Designing a minibinder against translation initiation factor IF-1

The binder covers a patch of bacterial translation initiation factor IF-1 where strands meet several loops and a short helix. The surface mixes charged side chains with a leucine, a histidine and a loop tyrosine. The binder itself has 71 residues and four helices. Every structure and binding effect described here is computed, and nothing has been measured.

Target sequence: MQKRDEIEIEGKVIDVLPNTLFRVEIEKSLDVPELVGRVILCHISGKMRMHYIRLLEGDRVRAEMSPKYDLDKGRITFRLK

Starting binder sequence: SNFDEVARKYQPQFNLIYETFKENPGKTLREVFEMVLKEDEEVRRAVEEHGDKEAFHAPLIAFVEDIEDNQ

Predicted starting complex, target first:
């Protein structure tokens, strides 16, 4: 089985929610530009959880969307600022 | 709460959902989760105890990601 097809995006954390969830507004999506402007619900990656990375409103992030899991969800993989 | 703690606490329910997901390659994980939630009492109880469907679904995705990323 091939790995997940992932869509890479960059965005801004606009809400910090309970249970380590975040609303991210997509600012860049080179592979699927139509996603720009959408707000998706994200969790942080296992690596970021292991390193206890904390995100705040206004932080810019890189995230991945995996349509085979959920069309409106993403995984934050890197804090850009 | 910590996603790793949630996955340990609800591991049987997460395993059932993931096994069902593998058996249904035409469905998204969300669709399988909704299907199992409708049919399985233990999963319904786990979701109610944890909070709601969205709060349960995010650590479930992370659980599946960890498994599939390491295969």

Each variant is built on the best design so far, called the current lead, and compared with it. The starting binder is the first lead.

If L29I+A62F is engineered into this binder, the target is predicted to find it a far looser partner. In the lead, binder Leu29 lies against target Tyr69, and its backbone hydrogen bonds to that of target Lys68 and Tyr69. Binder Ala62, on helix 4, only grazes target His43 and Arg49. The variant has no reliable pose, so the cause is uncertain, though phenylalanine may need more room than the alanine site offers.

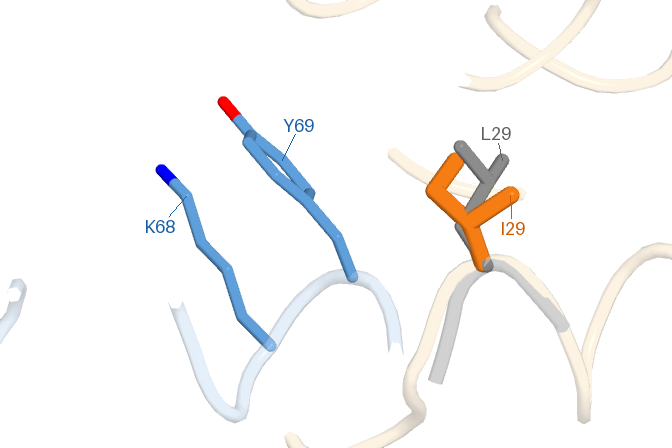
L29I is shown beside target Lys68 and Tyr69, with the old side chain gray, the new one orange and the target residues blue. Each close-up shows one of several predicted models, with close polar atoms joined by dashes; the description keeps to bonds found in a majority of the models.

The computed verdict on F21E+E65D is greatly reduced binding. Binder Phe21, on helix 1, normally rests on target Tyr69. Binder Glu65, on helix 4, touches the same ring, hydrogen bonds to target His43 and pairs with target Arg75. The variant cannot be placed with confidence. Trading a ring for a charge and shortening the acid could each be responsible, and neither replacement is kept.

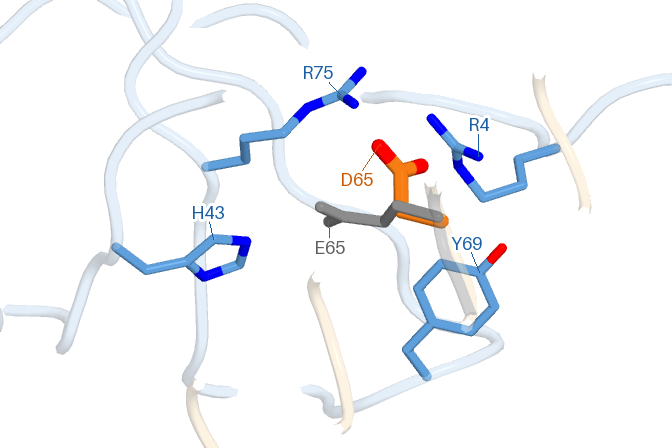
E65D is laid onto the earlier design's pose near target Arg4, His43, Tyr69 and Arg75.

Per the model, binding after H57K+E68I moves sharply downward from the current lead. Both positions are on helix 4, where binder His57 hydrogen bonds to target Asp70 and Lys73, and binder Glu68 forms a salt bridge with target Lys68 and a hydrogen bond with target Tyr69. Isoleucine cannot supply those polar bonds, and lysine may be repelled by target Lys73. Without a dependable pose, these remain inferences.

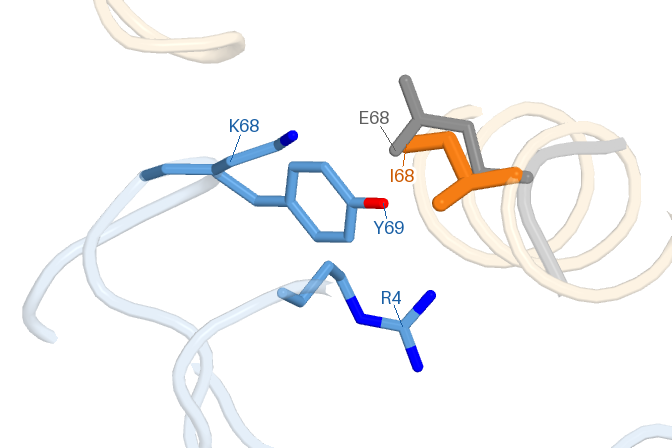
E68I is overlaid on the earlier design's pose with target Arg4, Lys68 and Tyr69.

With F21W+A62T built in, the target is expected to hold the binder much more loosely. Tryptophan enlarges the binder ring that meets target Tyr69, while threonine adds a branched, polar group near target His43 and Arg49. No trustworthy pose emerges to show which matters. Crowding is possible at either site, and threonine also suits a helix less well than alanine.

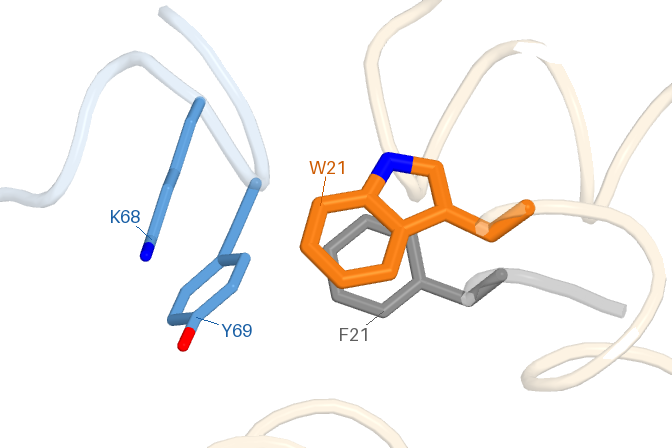
F21W appears next to target Lys68 and Tyr69.

For R30K+A55V+I61A, the predicted verdict is much weaker binding. In the lead, binder Arg30 on helix 2 forms a salt bridge with target Asp70. On helix 4, binder Ile61 covers target His43 and Lys73, and binder Ala55 just brushes target Asn19. Lysine keeps arginine's charge but changes its hydrogen bonding geometry, valine adds bulk, and alanine removes packing surface. The variant's placement is too uncertain to separate these effects, and the starting binder remains the lead.

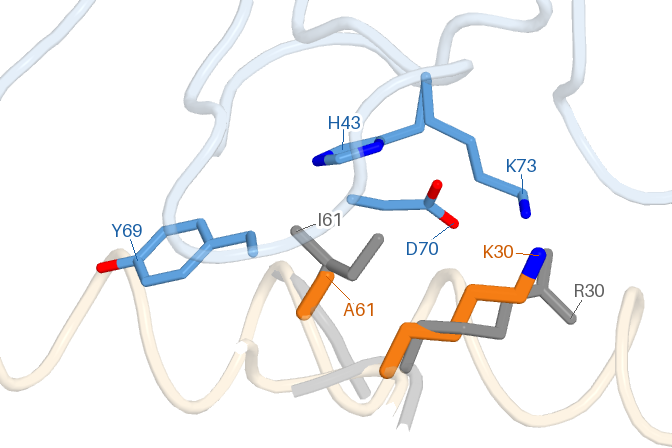
R30K and I61A are drawn with target His43, Tyr69, Asp70 and Lys73.

Modelled binding after G26N+E65W moves strongly upward, and this variant becomes the current lead. Binder Glu65 gives up its hydrogen bond to target His43 and its salt bridge to target Arg75. In its place, Trp65 hydrogen bonds to target Glu6 and spreads across target His43, Glu64, Met65, Ser66, Tyr69, Gly74 and Arg75. Nearby, binder Ala62 takes over from Ile61 against target His43, and binder Phe3 reaches target Leu21. A broad ring carrying a hydrogen bond donor appears to suit this partly polar site. Binder loop position 26 has no steady target contact before or after, so tryptophan is the likelier cause, although it is not tested alone.

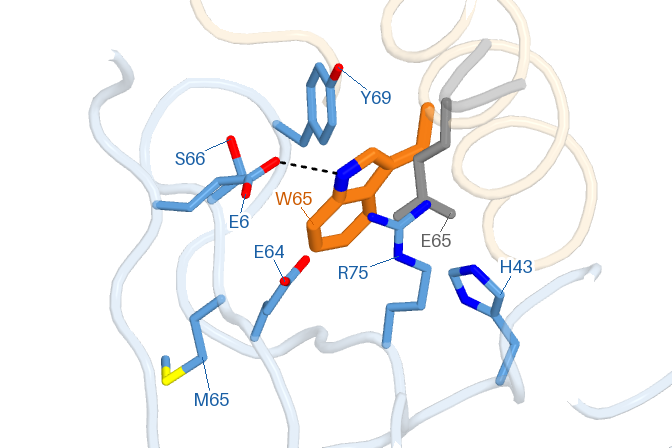
E65W is shown among target Glu6, His43, Glu64, Met65, Ser66, Tyr69 and Arg75.

If E42S+H57L+I61D is introduced, the target is predicted to find the binder a looser partner. Binder Leu57 loses the histidine's hydrogen bond to target Asp70 and hardly reaches the surface. Binder Asp61 forms a salt bridge with target Lys73 where isoleucine had packed, while position 42, on helix 3, stays out of contact. Binder Phe21 and Arg30 also lose contacts with target Tyr69. The new charge pair may be a poor substitute for nonpolar packing, and the variant is dropped.

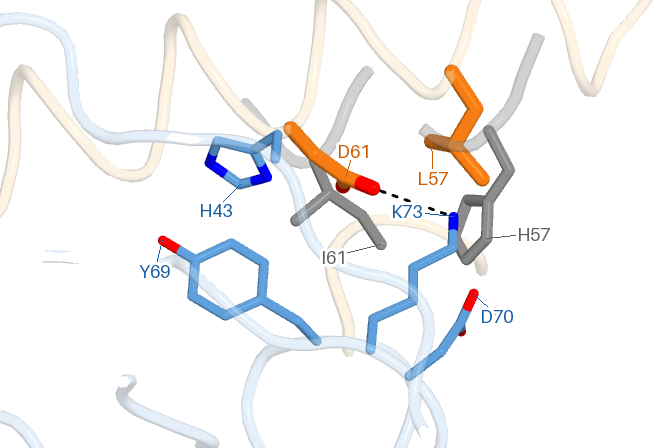
I61D and H57L appear with target His43, Tyr69, Asp70 and Lys73.

The modelled verdict on T28V+E68H is a large loss of binding. In the lead, binder loop residue Thr28 leans on target Lys68, and binder Glu68 both touches and hydrogen bonds to target Tyr69. Valine removes a hydroxyl and histidine removes a negative charge beside this lysine-bearing loop. Either could matter, but there is no credible pose to examine.

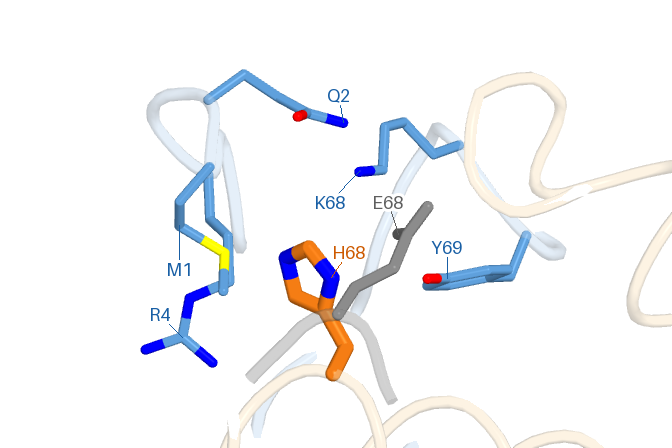
E68H is drawn with target Met1, Gln2, Arg4, Lys68 and Tyr69.

Per the model, binding after N2S+D4E+E48A moves neither clearly up nor down, so the lead stays. On helix 1, the longer binder Glu4 makes a salt bridge with target Arg49, which aspartate only skimmed. Binder Ser2, however, lacks the asparagine's hydrogen bond to target Asn19, and binder Phe3 comes away from target Leu21 and His43. Binder position 48 has no steady contact either way. The gains and losses plausibly cancel.

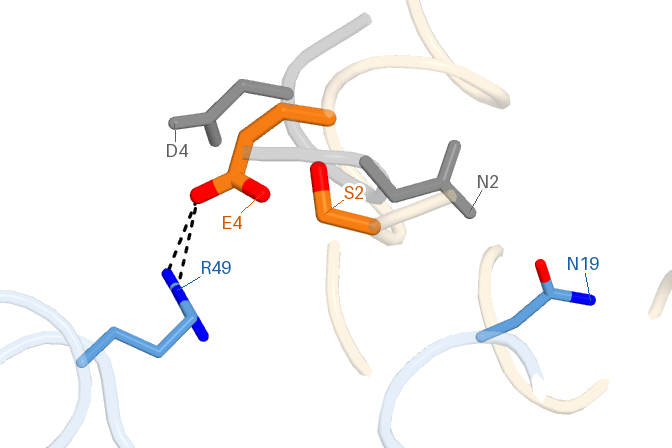
N2S and D4E are shown with target Asn19 and Arg49.

Given R30S+A58G, the binder is expected to be a looser partner for the target. Binder Ser30 keeps the backbone bond to target Tyr69 and hydrogen bonds to target Asp70, but the arginine's salt bridge and packing are gone. Binder His57 also lets go of that aspartate. On helix 4, Gly58 loses the alanine's contact with target Leu21 and may make the helix more flexible. The smaller residues seem to give up more than they recover.

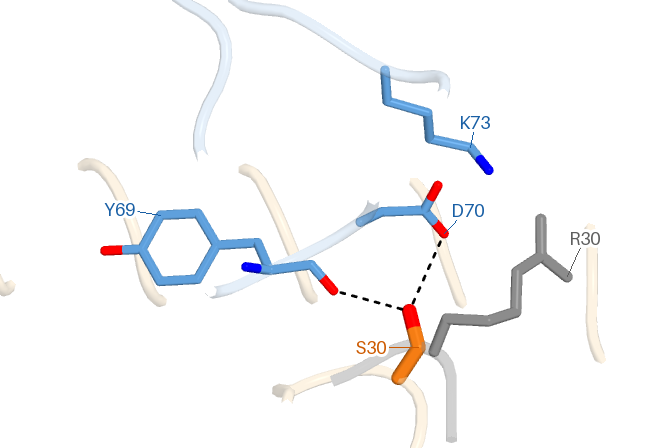
R30S sits beside target Tyr69, Asp70 and Lys73.

The predicted verdict on E54W+I61D+W65D is reduced binding, and the binder adopts a different pose. Binder Trp54 exchanges a salt bridge to target Lys73 for packing on target Leu41, Cys42, His43 and Lys73. Binder Asp61 pairs with target Arg4 and Arg75, while binder Asp65 meets target Arg4, Gly46 and Lys47. These new contacts apparently fail to make up for the lost arrangement around binder Ile61 and Trp65.

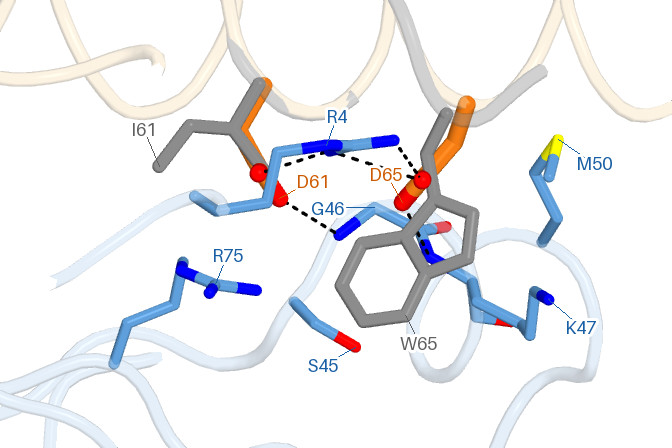
W65D and I61D are shown with the old binder laid onto the new pose, near target Arg4, Ser45, Gly46, Lys47, Met50 and Arg75.

Computed binding after N2S+R8A+H57L moves far upward, making this the current lead. Binder Ser2 now lies against target Asn19 and hydrogen bonds to its backbone and to target Thr20. Binder Leu57 trades the histidine's bond to target Asp70 for packing against target Lys73, presumably along its hydrocarbon stem. Binder Ala58 gains contact with target Leu41 and Lys73, while position 8, on helix 1, remains off the interface. N2S and H57L each appear earlier with different contacts and no overall gain, so their value may depend on the accompanying replacements. An indirect effect of R8A is also possible.

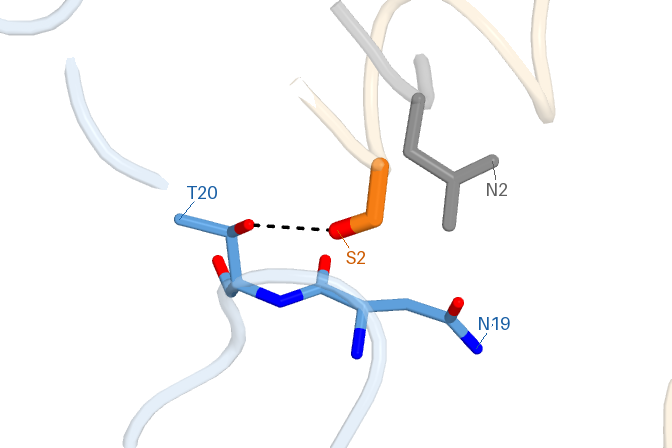
N2S is drawn beside target Asn19 and Thr20.

If D4E+P59L is added, the target is predicted to find the binder a tighter partner, and both replacements are carried forward. Neither binder position has a steady target contact beforehand. Glu4 now pairs with target Arg49, and Leu59 settles onto target Asn19 and Leu21. Removing proline may also steady helix 4. The same salt bridge accompanies no net gain earlier, which points toward leucine without proving its role.

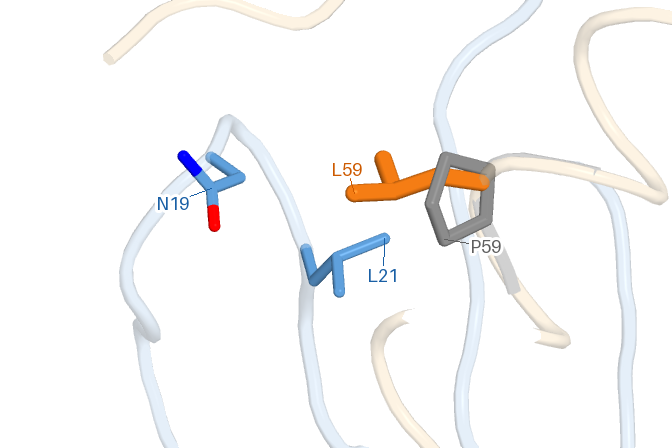
P59L appears with target Asn19 and Leu21.

On E54F+A55Y+W65Y, the computed verdict is severely reduced binding. Phenylalanine removes the charge that pairs binder Glu54 with target Lys73. Binder Ala55, which only skirts target Leu21 and Leu41, becomes much bulkier, and binder Trp65 gives way to a smaller ring with a differently placed donor. The model finds no convincing pose, so the loss cannot be assigned, but aromatic side chains alone do not appear sufficient.

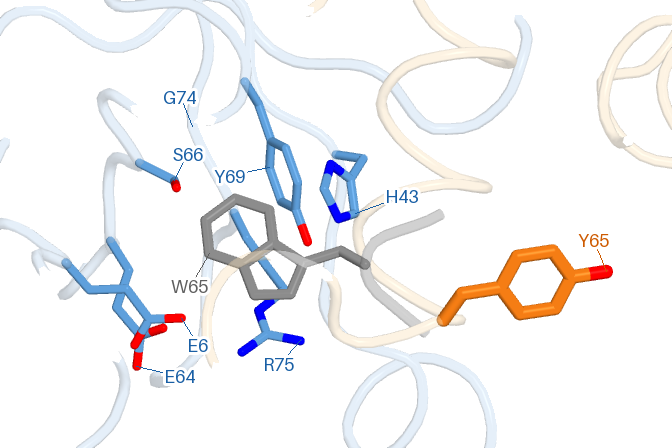
W65Y is laid onto the earlier design's pose among target Glu6, His43, Glu64, Ser66, Tyr69, Gly74 and Arg75.

Per the model, binding after L29A+A62L falls far below that of the current lead. Binder Ala29 retains the backbone bonds to target Lys68 and Tyr69 and still touches the tyrosine. Binder Leu62 reaches target Arg49 as well as His43. Meanwhile, binder Trp65 loses target His43, and binder Glu68 loses its salt bridge to target Lys68. These modest shifts explain the large drop only partly. Leucine may crowd the tryptophan, or alanine may weaken the binder's own core.

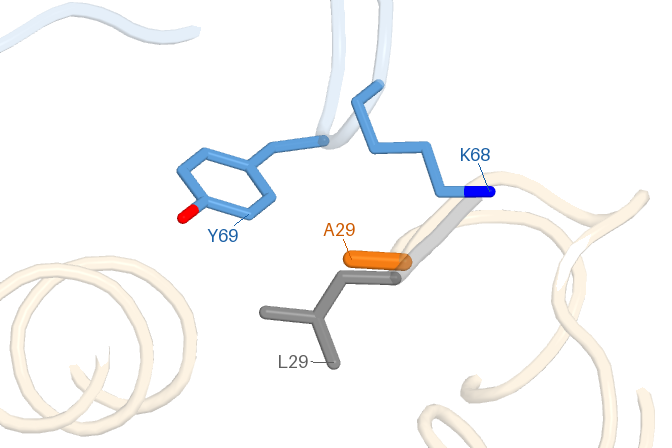
L29A is shown against target Lys68 and Tyr69.

With S1L+W65E+E68F in place, the target is expected to find the binder a looser partner, and the lead is unchanged. Binder Glu65 regains its salt bridge to target Arg75 but covers much less surface than tryptophan. Binder Phe68 leaves target Lys68 and Tyr69 for target Met1. Binder Leu1 adds a backbone hydrogen bond with target Asn19, which seems too little to offset those losses.

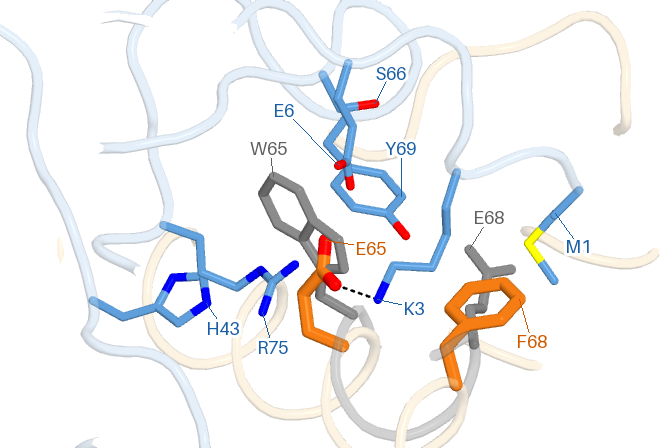
W65E and E68F are drawn with target Met1, Lys3, Glu6, His43, Ser66, Tyr69 and Arg75.

The best design overall carries N2S+D4E+R8A+G26N+H57L+P59L+E65W. It is predicted to bind far better than the starting binder, and its interface is modelled with confidence.

Final binder sequence: SSFEEVAAKYQPQFNLIYETFKENPNKTLREVFEMVLKEDEEVRRAVEEHGDKEAFLALLIAFVWDIEDNQ

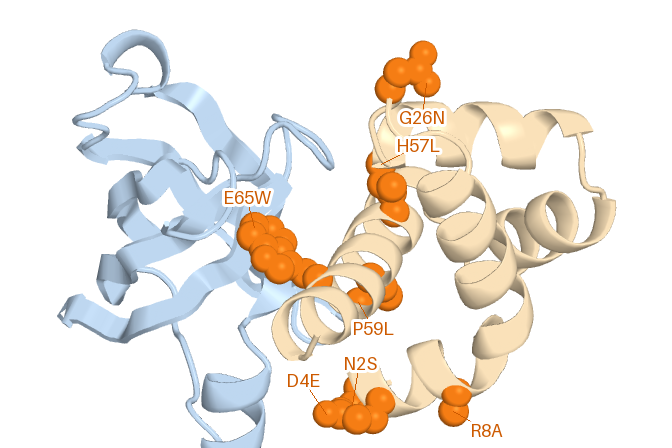
The whole final complex shows the target in pale blue and the binder in pale orange, with side chains that differ from the start as orange spheres.

The predictions favor a binder whose helix 4 carries most of the interface. They prefer tryptophan at binder position 65, lying among target His43, Tyr69 and Arg75 and hydrogen bonding to target Glu6. Along the same helix, nonpolar Leu57 and Ile61 cover target Lys73, Ala58 and Leu59 cover target Leu21, and a small Ala62 fits against target His43. Binder Phe21, Leu29 and Val64 surround target Tyr69, while the backbone at binder positions 29 and 30 bonds to that loop. Charged binder residues complete the fit: Arg30 pairs with target Asp70, Glu54 with target Lys73, Glu68 with target Lys68, Asp69 with target Arg75, and Glu4 and Asp66 with target Arg49.

Because every variant combines replacements, advice on any single position is an inference. Within that limit, the predictions disfavor enlarging binder Ala62, making Ile61 small or acidic, removing the acid at Glu68, and replacing Phe21, Leu29, Arg30 or Trp65. They favor extending close packing while keeping the hold on the target's tyrosine loop, and they do not reward giving up that packing for another salt bridge.